# Designing a nanobody against a KTSC domain containing protein

The target is a KTSC domain containing protein.

Target sequence: MAHYAYLQNQIVVDIIVGKDENELIDGLDPETYYAIGTPYTVKRTSYNGRIRYNYAGIGYVYDSIRDAFIPPKCHDEAVIDEATCRWTCANSDHDVVFPE

Starting nanobody, numbered sequentially along the chain: EVQLVESGGGLVEAGGSLRLSCVASGLTSSIRAMAWFRQVPGQEREFVSHILLRSGVTYYADSVKGRFTISRDNAKNAMYLQMNELKPDDTAVYYCAAKKDISGPLGLASGYDFWGQGTQVTVSS

The predicted pose of the binder on its target:
Amino acid sequence: MAHYAYLQNQIVVDIIVGKDENELIDGLDPETYYAIGTPYTVKRTSYNGRIRYNYAGIGYVYDSIRDAFIPPKCHDEAVIDEATCRWTCANSDHDVVFPE
Amino acid sequence: EVQLVESGGGLVEAGGSLRLSCVASGLTSSIRAMAWFRQVPGQEREFVSHILLRSGVTYYADSVKGRFTISRDNAKNAMYLQMNELKPDDTAVYYCAAKKDISGPLGLASGYDFWGQGTQVTVSS
């Protein structure tokens, strides 16, 4: 079983459970198969963060350059941590707690 | 385990409006998306519109964009299809469908797990 995010304008609008990434469905890879008949792009995500940095949540942005799911920015001045693709800011009062 | 019941179909003149309703009952907490499909005898079911229940995002087939509006009422476990500017080509049996999160594709009838019995919409010219 693998997880897949549906994207509208690079924003996650839903997440589903589907076939493993190496299983073909009607001759198609799962990202292609699950997108059929929709306007959405489909990108695989992993609960444990093994791919694309973060497990996708509704409202996350898919960054195609980093190939990463990025949570919503907490502040205009927050800076992305390139190792985690998560936001940091100088004021720790505003830290966002992420699932492990 | 999920039952879907459509209502609101009927006969209407071209240019008129109808509002279809779909009420869901049973184990509805497992549902991630709901959709309307329609079918003319001898043809496969055609996608009309869907709503993603967690995000509220909607999508419409090109043939109905701007004329039809899908919406939901979570308190009543209900989904609606407001159909305006109806054309004779909209004549069909309209089906409510619901999808769990582990199933086929969102955009195809084969991806939906639960189906209503259908309600007839007939648009006269």

All structures and effects described here come from computation, and none was measured in an experiment.

## CDR3 and its CDR2 neighbors

Q: What does S103G/L108Q/G111D do to the starting binder?

A: It ranks better and becomes the best design so far. The binder's Leu108 rested against target Ile36, whereas Gln108 hydrogen bonds to target Tyr33. Gly103 still grazes target Val17, and position 111 has no steady contact either way. The binder's Leu106 also gains a backbone hydrogen bond to target Tyr6. The new polar contacts may help, but the three substitutions share the credit.

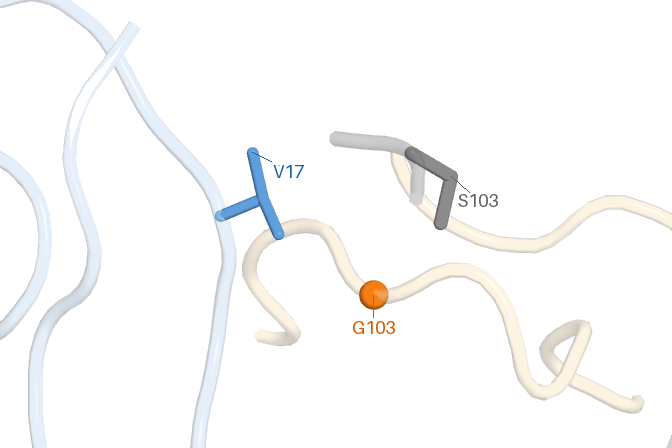
S103G near target Val17, with the old binder laid onto the new pose, the old side chain in gray, the new one in orange and target residues in blue. Throughout, dashed lines are the polar contacts of just the one model drawn; the text follows the consensus of the predictions, so the two can differ.

Q: How does L52V/I102L/L106V fare?

A: It ranks far worse, and the complex cannot be modelled reliably. The binder's Leu52 had covered target Val13 and Tyr40, Leu106 met target Tyr6, and Ile102 only brushed target Val17. Shortening both leucines may leave hydrophobic gaps.

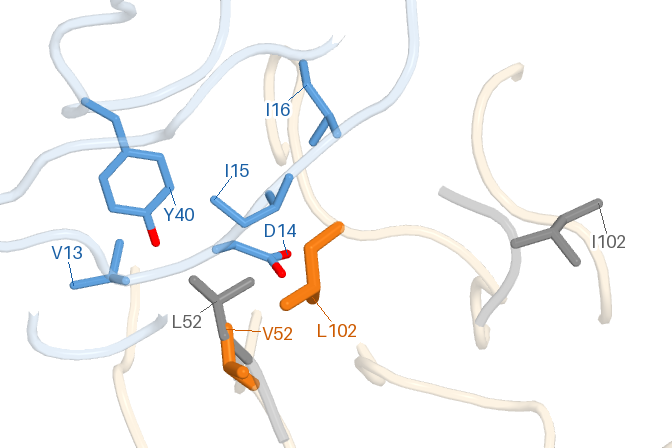
L52V and I102L near target Val13, Asp14, Ile16 and Tyr40, with the variant laid onto the earlier design's pose.

Q: What happens with S55Y/P105Y/G107T?

A: This variant comes out far behind in the prediction, with no dependable binding position. All three substitutions add bulk close to the target: binder Ser55 hydrogen bonded to the target's Val13 backbone, Pro105 lay against target Tyr34, and Gly107 skimmed target Tyr6 and residues 36 to 38. Crowding is a plausible cause.

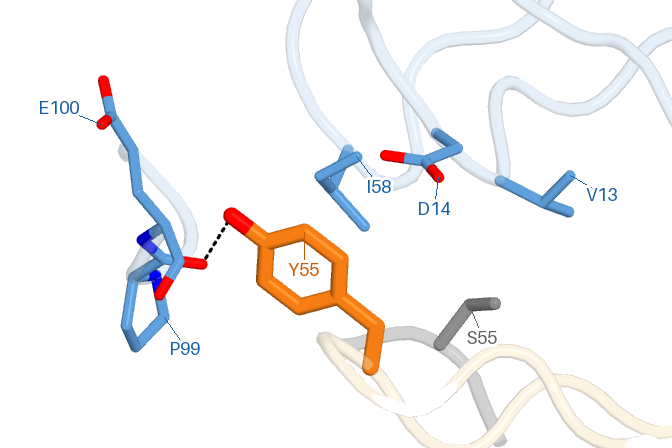
S55Y with target Val13, Asp14 and Ile58.

Q: And G103N/P105I in CDR3?

A: The pair is expected to hurt a great deal. Binder Asn103 makes only glancing contact, and Ile105 leans on target Tyr33 where proline met Tyr34. Other contacts appear, but the binder loses its hydrogen bonds from Leu106 to target Tyr6 and from Gln108 to target Tyr33, suggesting the loop settles differently.

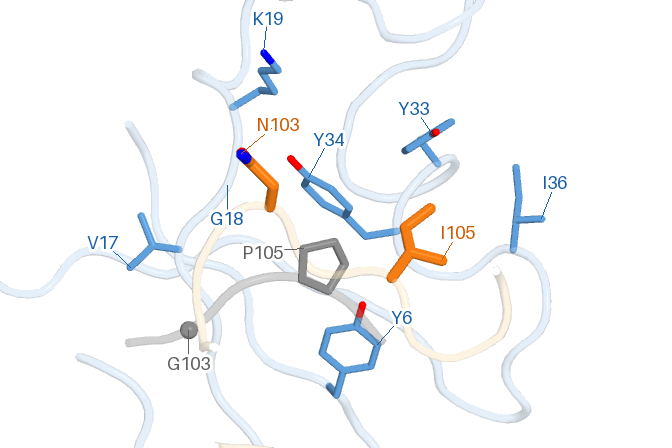
G103N and P105I with target Val17, Tyr33, Tyr34 and Ile36.

## CDR3 positions 103 to 105

Q: What does P105R do by itself?

A: It ranks better and is carried forward. Where proline touched target Tyr34, the binder's Arg105 lies along target Tyr33 and Ile36 and hydrogen bonds to Tyr33. Arginine probably suits this patch because it pairs a long hydrocarbon stem with a polar tip.

The surrounding contacts change too. Binder Asp101 gains a backbone hydrogen bond with target Val17, Arg32 reaches target Ile16, and Leu106 moves from target Tyr6 to Thr38. Binder Gln108 gives up its bond to target Tyr33.

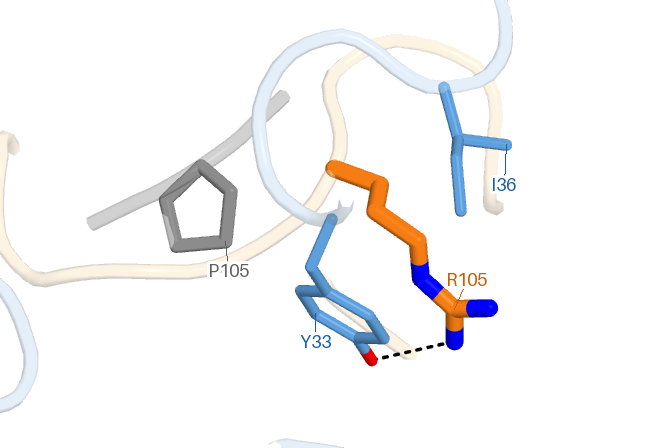
P105R with target Tyr33 and Ile36, with the old binder laid onto the new pose.

Q: What about G104R, one position earlier?

A: The variant ranks worse. Binder Gly104 sat lightly against target Tyr6 and Tyr34, and arginine finds no lasting partner there. Although binder Ile102 picks up contacts, Asp101 and Gly103 both lose their backbone hydrogen bonds with target Val17. A side chain here may disturb the loop's shape.

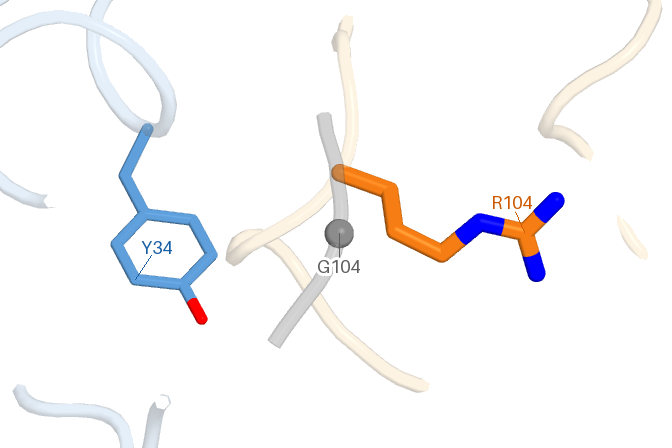
G104R beside target Tyr34.

Q: How does G103T/R105P compare?

A: It comes out behind in the prediction. Restoring the binder's proline trades arginine's contacts with target Tyr33 and Ile36 for the old one with Tyr34. Binder Thr103 and Asp101 no longer bond to the target's Val17 backbone, though Ile102 now does. Either substitution could account for the decline.

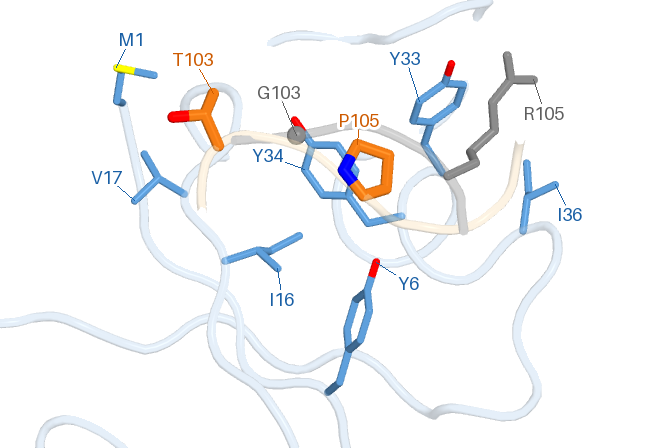
G103T and R105P with target Val17, Tyr33, Tyr34 and Ile36.

Q: What is the effect of G104M?

A: It ranks far worse. Binder Met104 makes a backbone hydrogen bond to target Tyr6, while binder Arg32 loses touch with target Ile16. These changes hardly explain so large a drop. Since arginine also hurts here, the loop may need glycine's small size or backbone freedom.

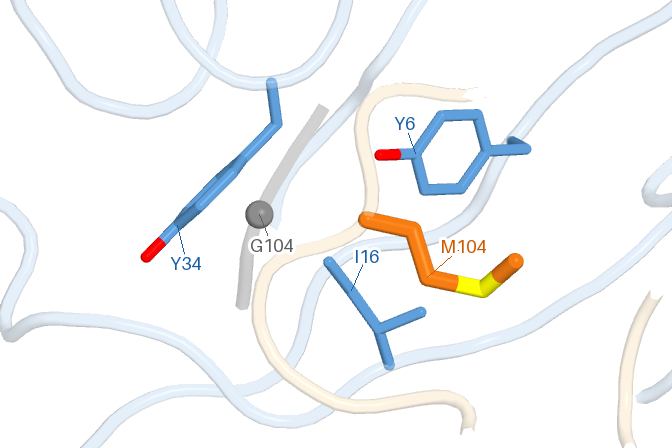
G104M with target Tyr6, Ile16 and Tyr34.

## CDR1 and the neighboring loops

Q: What does R32K do in CDR1?

A: It is expected to hurt badly, and no trustworthy pose emerges. The binder's Arg32 had formed a salt bridge with target Asp14 while lying against that residue and Ile16. Lysine keeps the charge, so arginine's reach and flat guanidinium group probably matter as well.

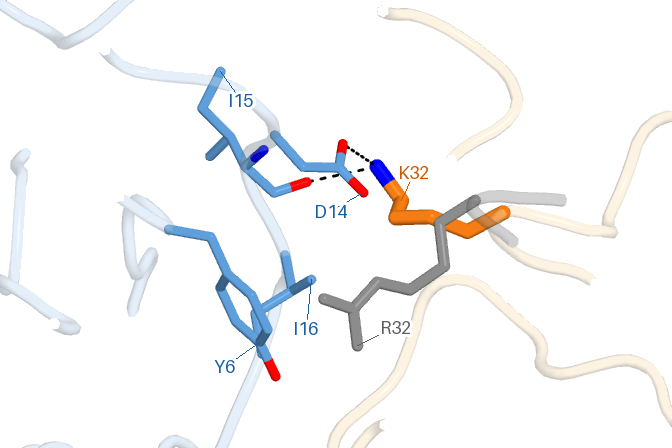
R32K with target Tyr6, Asp14, Ile15 and Ile16.

Q: Where does R32F/H50D/G104M land?

A: Far behind in the prediction, with the binder's placement uncertain. It removes the binder charge that pairs with target Asp14 and replaces binder His50, which both touches and hydrogen bonds to target Tyr40. G104M already hurts alone, so the cost of the other two is unknown.

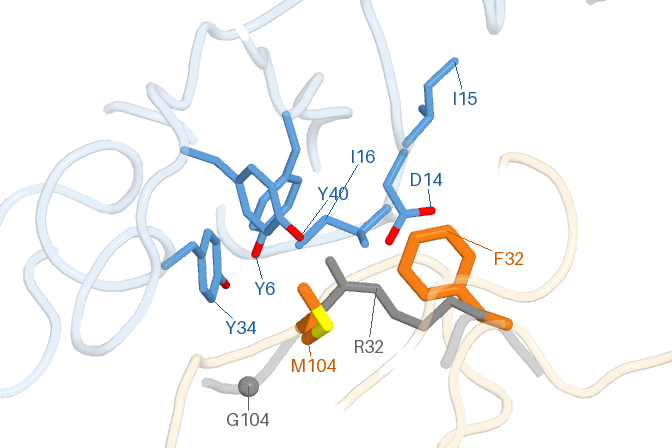
R32F and G104M near target Tyr6, Asp14, Ile16 and Tyr34, with the variant laid onto the earlier design's pose.

Q: How does S30D/D101N turn out?

A: It ranks better, and both substitutions join the best design so far. Binder position 30 has no steady target contact before or after, and Asn101 keeps aspartate's backbone hydrogen bond with target Val17. The contacts do not explain the gain. In effect, a negative charge moves from CDR3 to CDR1, which might suit this acidic target.

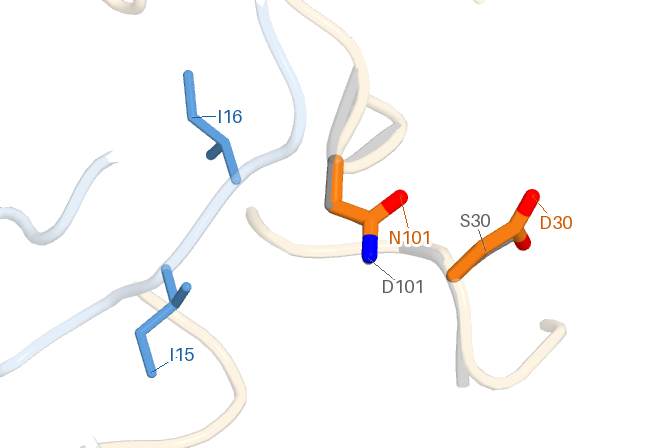
S30D and D101N with target Ile15 and Ile16.

## Position 105 and other interface sites

Q: What follows from R54Y/R105K?

A: The pair ranks worse. Binder Tyr54 still meets target Ile58, but lacks arginine's salt bridge to target Asp14 and its hydrogen bond to the Ile15 backbone. Binder Lys105 stays against target Tyr33 and Ile36 without the hydrogen bond. Both sites keep packing and lose polar contacts, the likely cost.

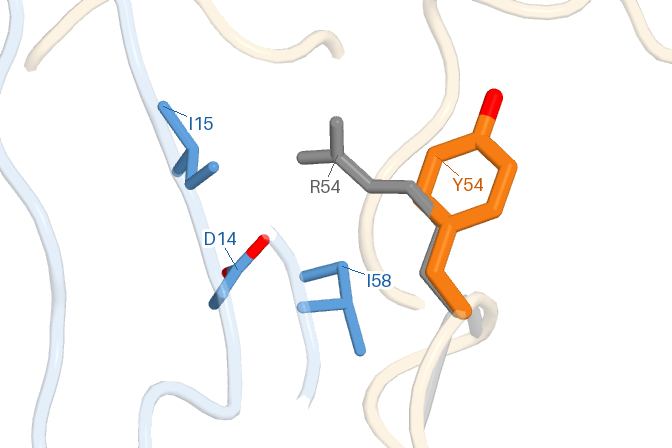
R54Y with target Asp14, Ile15 and Ile58.

Q: And L52T/R105H?

A: This combination comes out far behind in the prediction and yields no convincing complex. Threonine is smaller and more polar than binder Leu52, which nestled among target Val13, Asp14 and Tyr40. Histidine may be too short to span target Tyr33 and Ile36 as binder Arg105 did.

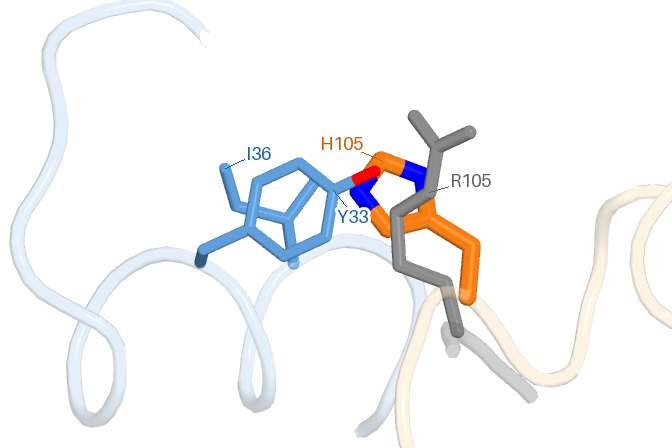
R105H with target Tyr33 and Ile36.

Q: What does N101H/G103H/R105L do to CDR3?

A: It ranks far worse, and the binder shifts on the target. Binder positions 101 and 103 lose their backbone bonds with target Val17, with His103 lying against target Tyr33 and Tyr34 instead. Leu105 keeps only target Ile36. Binder Arg32 also loses its packing with target Tyr6, Asp14 and Ile16, so the disruption extends beyond the altered loop.

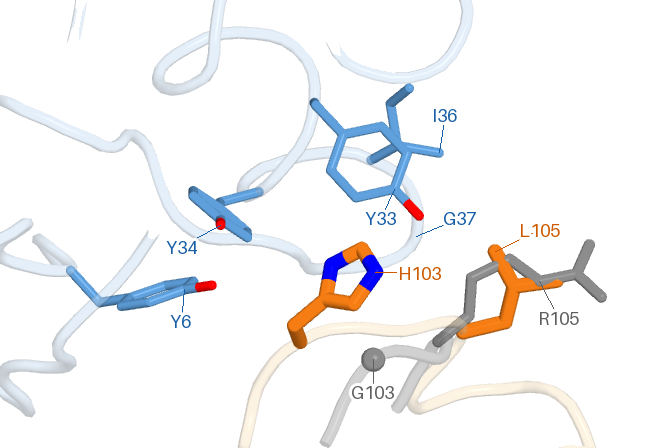
G103H and R105L with target Tyr33, Tyr34 and Ile36, with the old binder laid onto the new pose.

## Contacts from all three loops

Q: How does R32L fare alone?

A: It is expected to hurt. Binder Leu32 fits against target Tyr6, Asp14 and Ile16 as arginine did, but cannot form the salt bridge. Binder Arg54 also loses its bond to the target's Ile15 backbone. Together with the lysine result, this suggests that neither packing nor charge alone replaces arginine.

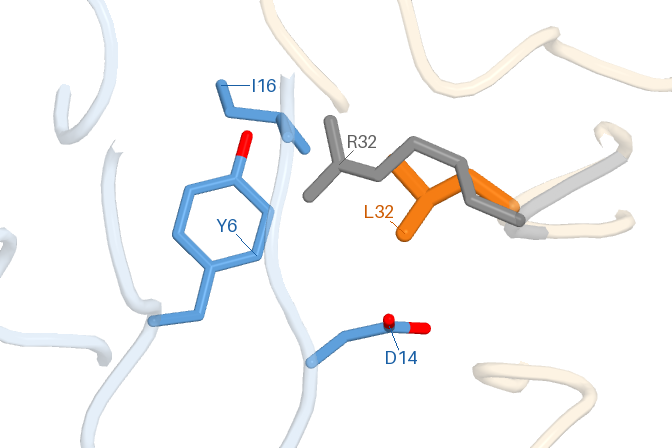
R32L with target Tyr6, Asp14 and Ile16.

Q: What happens with Y59T/N101A/D111N?

A: The variant ranks far worse, for reasons the contacts leave unclear. Binder Thr59 keeps tyrosine's contact with target Pro39 and adds a hydrogen bond to target Tyr40. Ala101 retains the backbone bond with target Val17, and position 111 loses only a faint touch on target Tyr33. An extra hydrogen bond does not guarantee a better prediction.

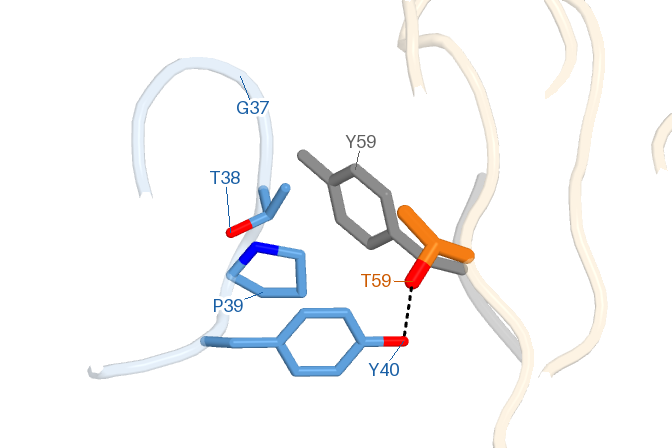
Y59T with target Gly37, Thr38, Pro39 and Tyr40.

Q: What does S55W bring to CDR2?

A: It comes out behind in the prediction. Binder Trp55 spreads over target Ile11, Val13, Ile58 and Gly59, but gives up serine's hydrogen bond to the Val13 backbone. The broader contact apparently does not make up for that small, well-placed hydroxyl.

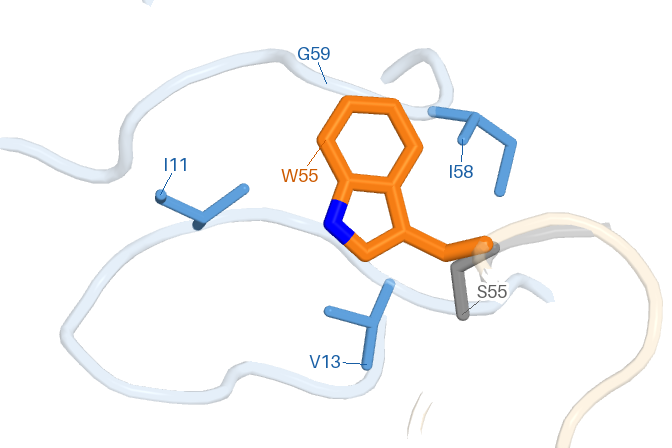
S55W with target Ile11, Val13, Ile58 and Gly59.

Q: How does R32S/G103P/L106T rank?

A: Far worse, and the prediction settles on no reliable pose. Serine cannot reproduce binder Arg32's salt bridge to target Asp14. Proline restricts the backbone and lacks an amide hydrogen where binder Gly103 bonded with target Val17. Threonine offers target Thr38 and Tyr40 less hydrophobic surface than binder Leu106. Any of these could contribute.

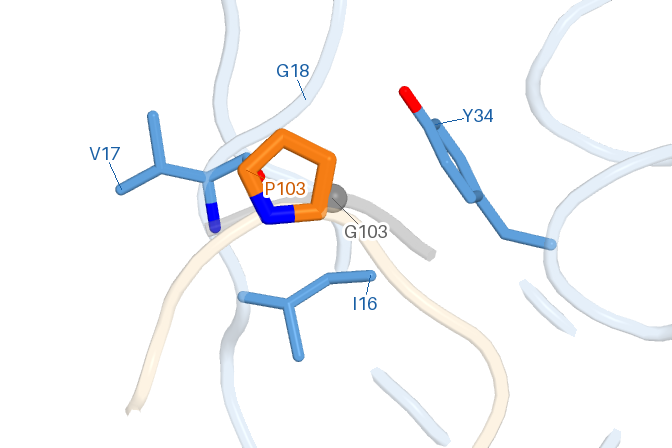
G103P with target Ile16, Val17, Gly18 and Tyr34.

Q: What is the result of Y59G/R105K?

A: It is expected to hurt. Without its ring, binder position 59 leaves target Pro39 and only skims Tyr40. Binder Lys105 again lies against target Tyr33 and Ile36 with no hydrogen bond. Lysine is never tried alone here, so its share of the loss remains uncertain.

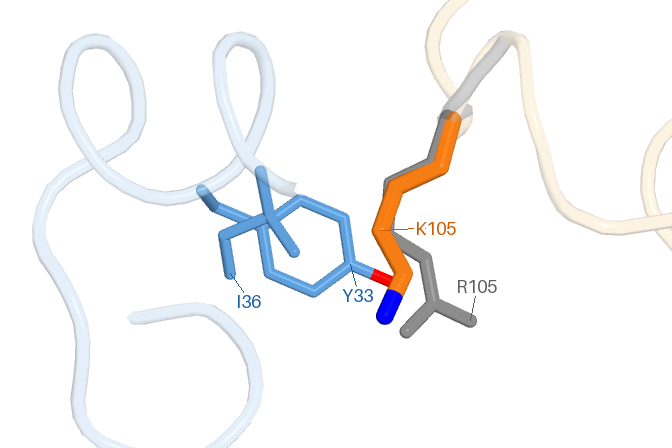
R105K with target Tyr33 and Ile36.

## The whole interface

The best design overall carries S30D/D101N/S103G/P105R/L108Q/G111D. It ranks far better than the start, and its interface is predicted with confidence.

Final sequence: EVQLVESGGGLVEAGGSLRLSCVASGLTSDIRAMAWFRQVPGQEREFVSHILLRSGVTYYADSVKGRFTISRDNAKNAMYLQMNELKPDDTAVYYCAAKKNIGGRLGQASDYDFWGQGTQVTVSS

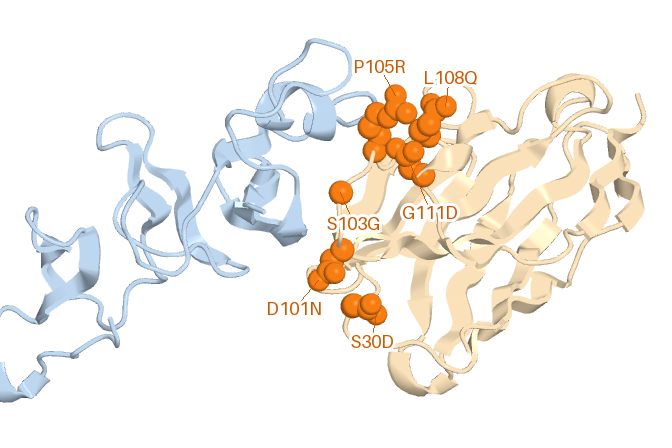
The final complex, with the target in pale blue, the binder in pale orange and the side chains that differ from the start as orange spheres.

Along the target strand from Val13 to Val17, the predictions favor precise polar contacts. Binder Arg32 and Arg54 both form salt bridges with target Asp14, Arg54 and Ser55 bond to the strand's backbone, and Asn101 and Gly103 pair backbone to backbone with target Val17. Single substitutions support keeping arginine at 32 and serine at 55.

At target Tyr33 and Ile36, they favor a long side chain with a hydrogen bonding tip, supplied by binder Arg105, the one gain traced to a single substitution. The preceding binder positions do best as glycines, with the clearest evidence at 104.

Around target Tyr40, the favored design keeps the binder's hydrogen bonding His50 and hydrophobic Leu52, Val57 and Leu106, with Tyr59 against target Pro39. This evidence is weaker, since these positions change only in combinations or, for Val57, not at all.

The predictions argue against adding bulk at binder positions 103 and 104, treating lysine as a stand-in for arginine, and trading a well-placed salt bridge or hydrogen bond for hydrophobic contact alone.